Mutations in a helical minibinder against a PadR family transcriptional regulator

The starting design was a 64-residue minibinder that laid two helices against its target, a transcriptional regulator of the PadR family.

Target: MGGENVKSWTSRPQSGSVRGMADSGVNPTAAALLGLLHEGPMTGGQLMAAAERRLAPYWSMTRSQVYRELPVLAEKGLVRLGKPGPRMSQPYAITAAGKRTFSRWLTEEPGRDTIRNPIALRFAFGNLHSASQLKNLQTAANEYHTEALARVREQVKNAKKEGETYDASALEFAVAYHKAALSWLKSAPVG

Starting design: MEEHFRALLADIEQDIRAGTATPRFKREMLRAYLFLRSEYVRQNGTPDSPALAALGRAMARLLE

On the binder's first helix, Leu8 and Ile12 rested against target Tyr67, and Asp11 hydrogen-bonded to the backbone of target Gly44 and Gly45. On the second, Phe25, Glu28 and Met29 gathered around target Arg63, while Phe35 met target Arg68. All structures and binding effects here were computed, and none was measured. Each candidate was compared with the template, the best design up to that point.

1. R31E reversed the charge of a second-helix residue that only grazed target Ser64. The candidate was expected to be a stronger binder and became the template. Glu31 hydrogen-bonded to Ser64, and an acid probably also suited a surface flanked by target Arg63 and Arg68.

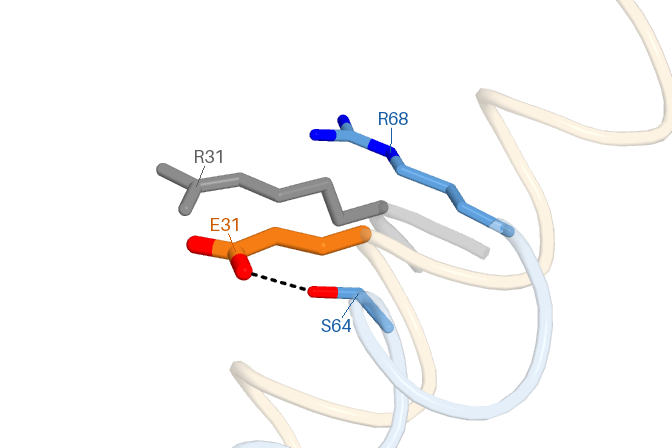
R31E beside target Ser64 and Arg68, with the old side chain gray, the new one orange and target residues blue. In every panel, a dashed line is a polar contact in that particular model; the description keeps to bonds found in a majority of the models.

2. E28Y replaced the glutamate that lay against target Thr62 and hydrogen-bonded to the backbone of target Arg63. It was predicted to be very harmful and was dropped. The binder could no longer be placed reliably, perhaps because a bulky ring could not stand in for a carboxylate at the start of a target helix.

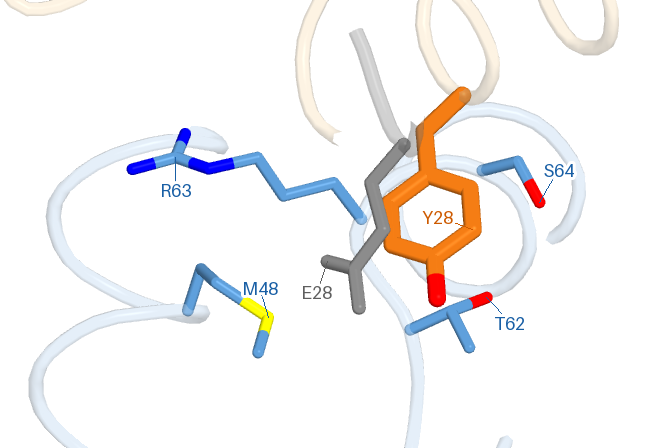
E28Y with target Met48, Thr62, Arg63 and Ser64.

3. E28L changed the same glutamate, while R42W replaced a second-helix arginine touching target Val6. This candidate was expected to be a far weaker binder, so the template stayed. No dependable binding arrangement emerged. Losing the Glu28 hydrogen bond was a plausible cause, though the tryptophan may have contributed.

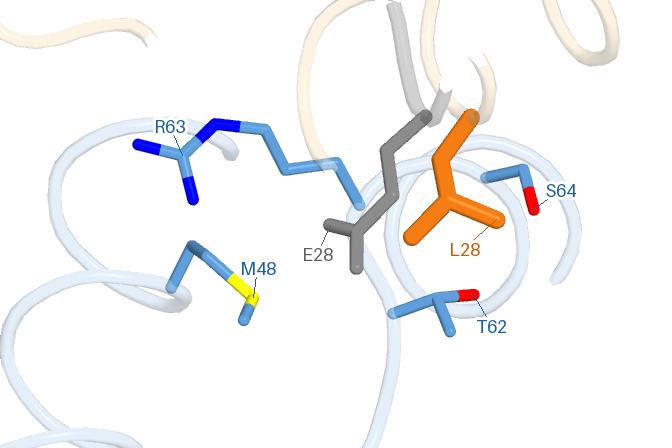
E28L laid onto the template's pose, near target Thr62, Arg63 and Ser64.

4. D11P removed an aspartate that touched target Thr43 and hydrogen-bonded to target Tyr67 and the Gly44 and Gly45 backbone. The mutation was predicted to be harmful and was set aside. Pro11 only brushed Tyr67, the binder shifted, and its Asp15 lost a salt bridge to target Arg63. Proline's side chain cannot accept hydrogen bonds, and it may also have strained the first helix.

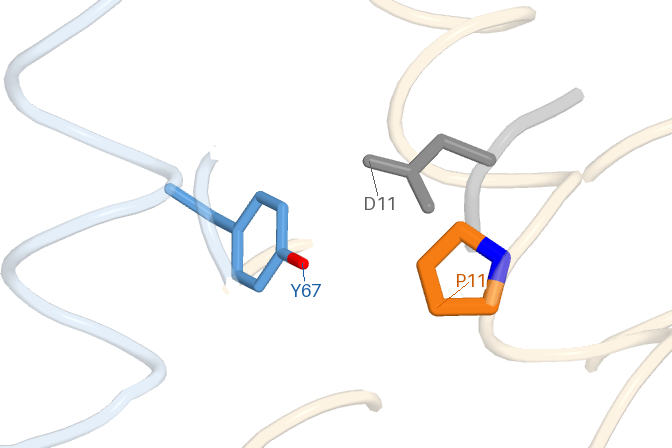
D11P near target Tyr67, with the old binder laid onto the new pose.

5. D11T put threonine in place of that same hydrogen-bonding aspartate. A weaker binder was expected, and Asp11 stayed. Thr11 touched target Thr43 but made none of the old hydrogen bonds. Together with the proline result, this suggested that the exposed backbone amides opening this target helix favored a carboxylate.

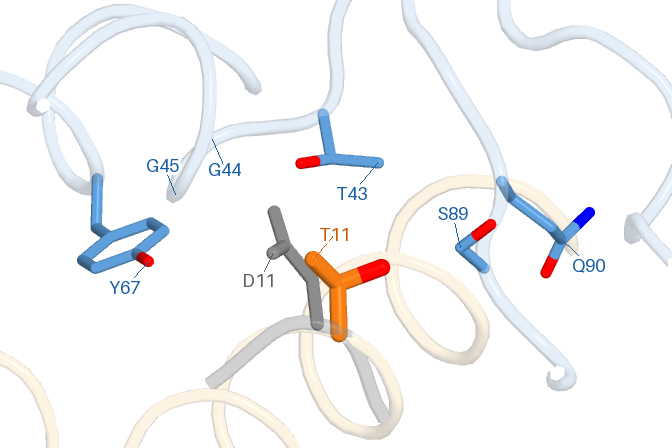
D11T with target Thr43, Gly44, Gly45 and Tyr67.

6. E39Q neutralized a second-helix glutamate resting on target Trp9. It was predicted to be harmless but no improvement, and was not kept. Gln39 had no lasting target contact, so the contact with Trp9 probably mattered little.

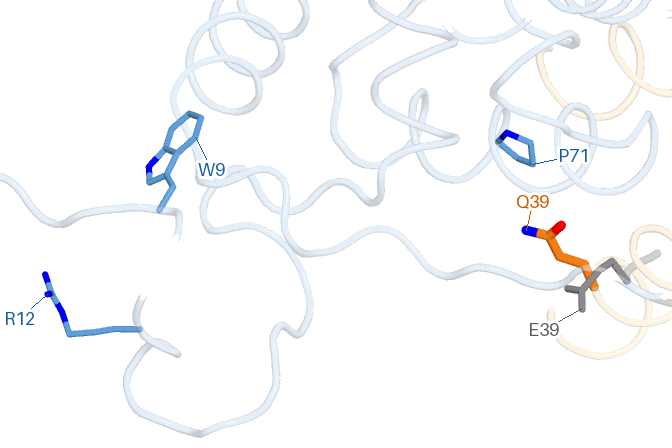
E39Q with target Trp9, Arg12 and Pro71.

7. L36V shortened another second-helix residue lying on target Trp9. Binding was expected to stay about the same, and the template stood. Val36 made no consistent target contact, while binder Glu28 traded its backbone hydrogen bond with target Arg63 for a salt bridge. The leucine had apparently contributed little.

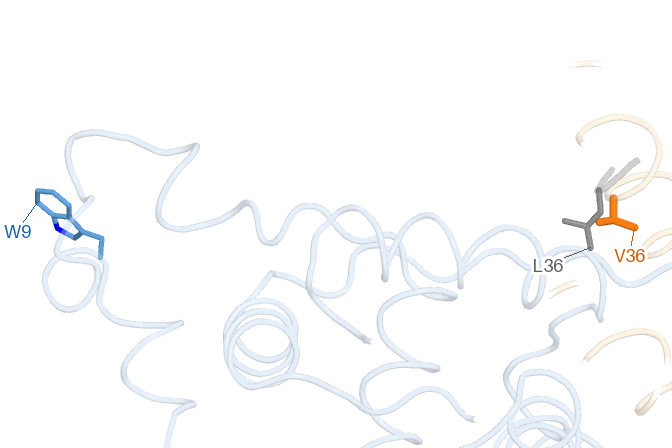
L36V beside target Trp9.

8. F25Y added a hydroxyl to the ring that leaned on target Arg63. This candidate was expected to be a much stronger binder and became the template. Tyr25 kept the same contact. Binder Glu28 gained a salt bridge to Arg63 and binder Met29 reached target Tyr67, although binder Asp11 lost its hold on target Thr43 and Gly44. These mixed changes did not explain so large a gain.

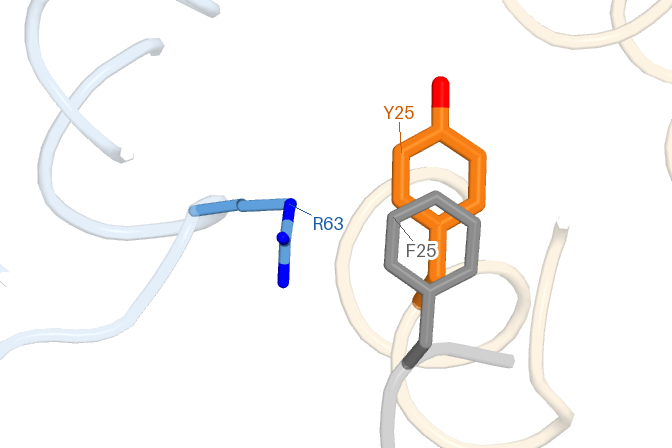
F25Y beside target Arg63.

9. R24K exchanged a second-helix arginine that formed a salt bridge with target Glu52 but also sat near the like-charged target Arg63. The swap was predicted to be neutral and was not carried forward. Lys24 lost the bridge and remained near Arg63, which suggested that the bridge was worth little.

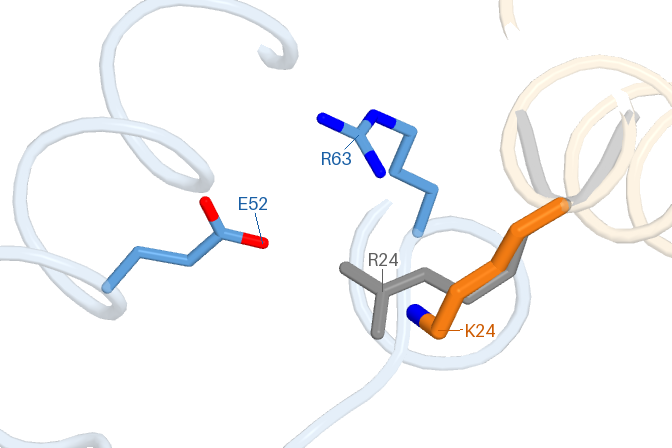
R24K with target Glu52 and Arg63.

10. Y25V shrank the residue on target Arg63, and L36Y enlarged one that by now only skimmed target Tyr67 and Pro71. Together they were predicted to be helpful, and both entered the template. Val25 still touched Arg63. Tyr36 settled against Tyr67 and Pro71 and hydrogen-bonded to the Tyr67 backbone. That fuller fit was a plausible source of the gain, but neither mutation was tested alone.

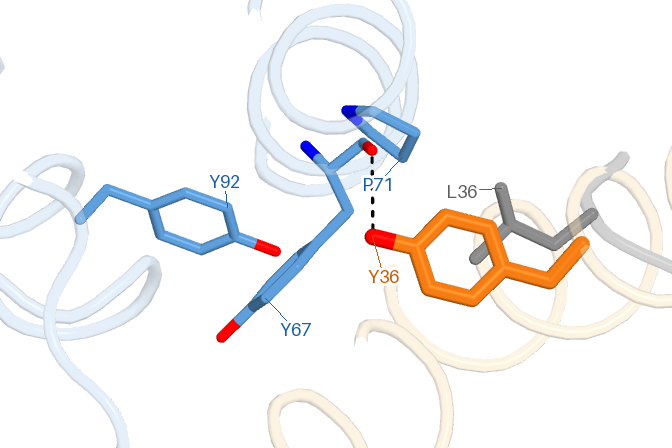
L36Y with target Tyr67, Pro71 and Tyr92.

11. R17N removed a first-helix positive charge close to target Arg87. The candidate was expected to bind about as well as the template, which was retained. Asn17 had no stable target contact. Any repulsion it relieved had probably been mild.

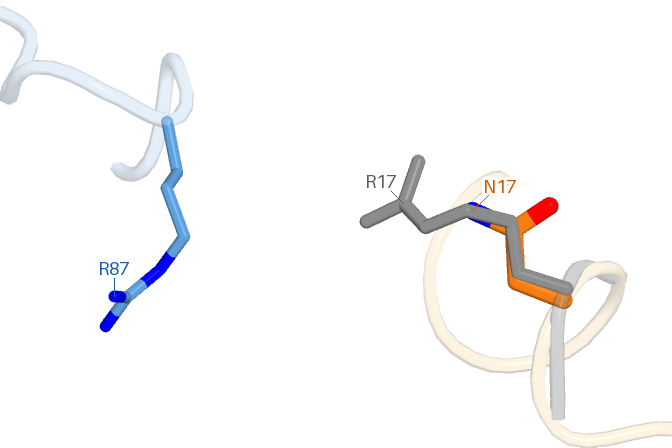
R17N beside target Arg87.

12. E3F put an aromatic ring early in the first helix, where glutamate touched target Leu81. It was predicted to be harmless, with no gain to carry forward. Phe3 also lay on Leu81, while binder Ala7 moved from that leucine to target Gln90 and Tyr92. Extra hydrophobic bulk seemed merely to redistribute the packing.

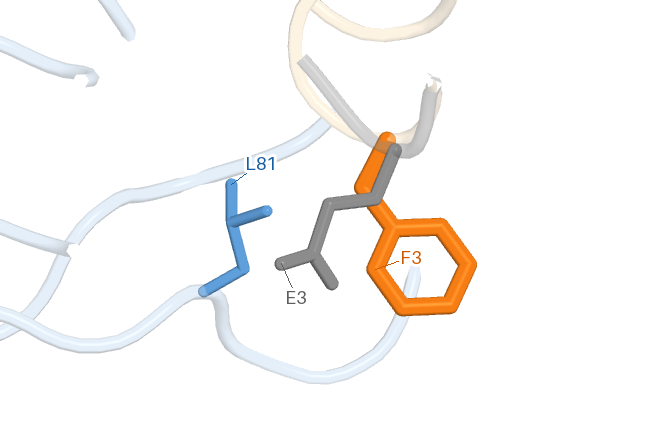
E3F beside target Leu81.

13. H4M replaced a first-helix histidine that touched target Pro71 and hydrogen-bonded to target Tyr92, and E28Y replaced the glutamate holding target Thr62 and Arg63. A far weaker binder was expected, and the pair was discarded. Its position on the target was uncertain. E28Y alone had done much the same in an earlier template and was the likely cause, leaving the effect of H4M unknown.

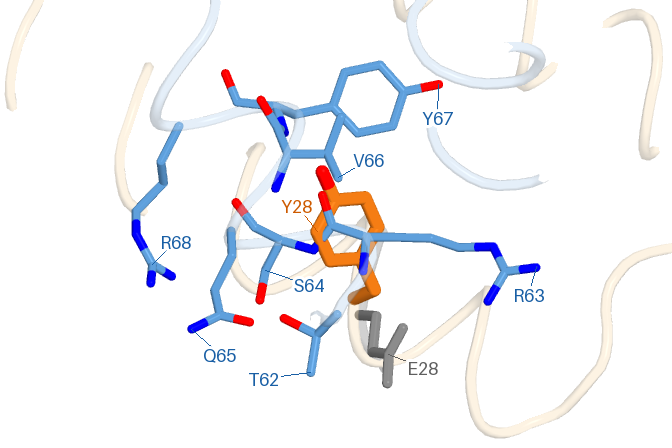
E28Y laid onto the template's pose, beside target Thr62 through Arg68.

14. D11P was applied to the current template, where the aspartate hydrogen-bonded to target Tyr67 and the Gly45 backbone. Here it was predicted to be very harmful and was rejected. No trustworthy placement was found, so lost hydrogen bonds and helix strain remained inferences.

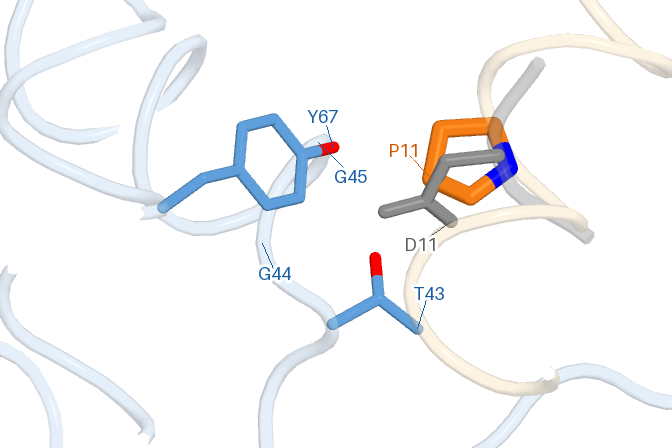
D11P laid onto the template's pose, with target Thr43, Gly44, Gly45 and Tyr67.

15. F35D replaced the ring lying on target Arg68, and Y36F removed the hydroxyl from the tyrosine bonded to the backbone of target Tyr67. The candidate was expected to be a weaker binder and was not adopted. Asp35 formed a salt bridge with Arg68, while Phe36 kept its packing but lost the hydrogen bond. The new charge pair apparently did not make up for the missing ring, the missing hydroxyl or both.

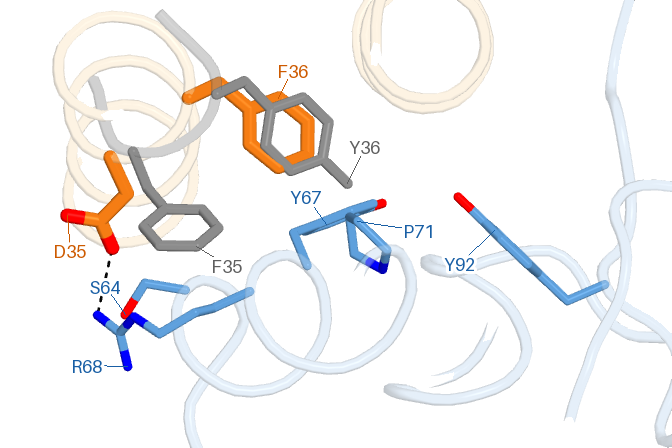
F35D and Y36F with target Tyr67, Arg68 and Pro71.

The best design was candidate 10, which differed from the start by F25V, R31E and L36Y. It was expected to be a far stronger binder than the starting design, and its interface was modelled with confidence.

Final design: MEEHFRALLADIEQDIRAGTATPRVKREMLEAYLFYRSEYVRQNGTPDSPALAALGRAMARLLE

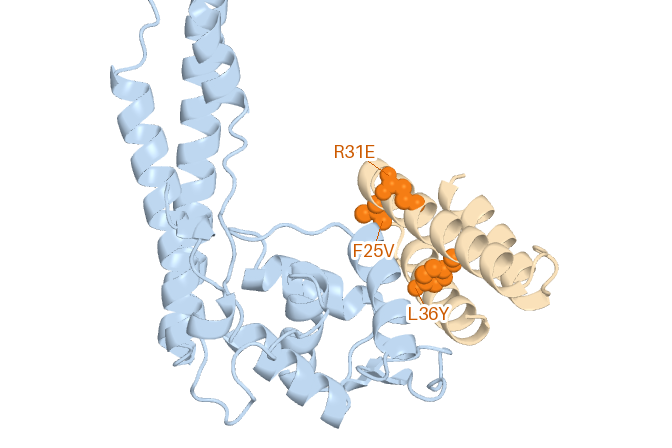
The final complex, with the target pale blue, the binder pale orange and the side chains from F25V, R31E and L36Y as orange spheres.

Overall, the predictions favored acidic binder residues where target helices begin: Asp11 at target Gly45 and nearby Tyr67, Glu28 at target Arg63, and Glu31 at target Ser64. Binder Leu8, Met29 and Ala32 supplied nonpolar packing on target Tyr67, though they were never varied. Aromatic Phe35 on target Arg68 and hydrogen-bonding Tyr36 on target Tyr67 and Pro71 were favored, on the evidence of paired mutations. At binder position 25, tyrosine was preferred to phenylalanine, and valine served alongside Tyr36. The substitutions tried at binder positions 3, 17, 24 and 39 made little difference. The predictions argued against proline or threonine at binder position 11, bulky uncharged residues at 28, and giving up the Phe35 ring and the Tyr36 hydroxyl together.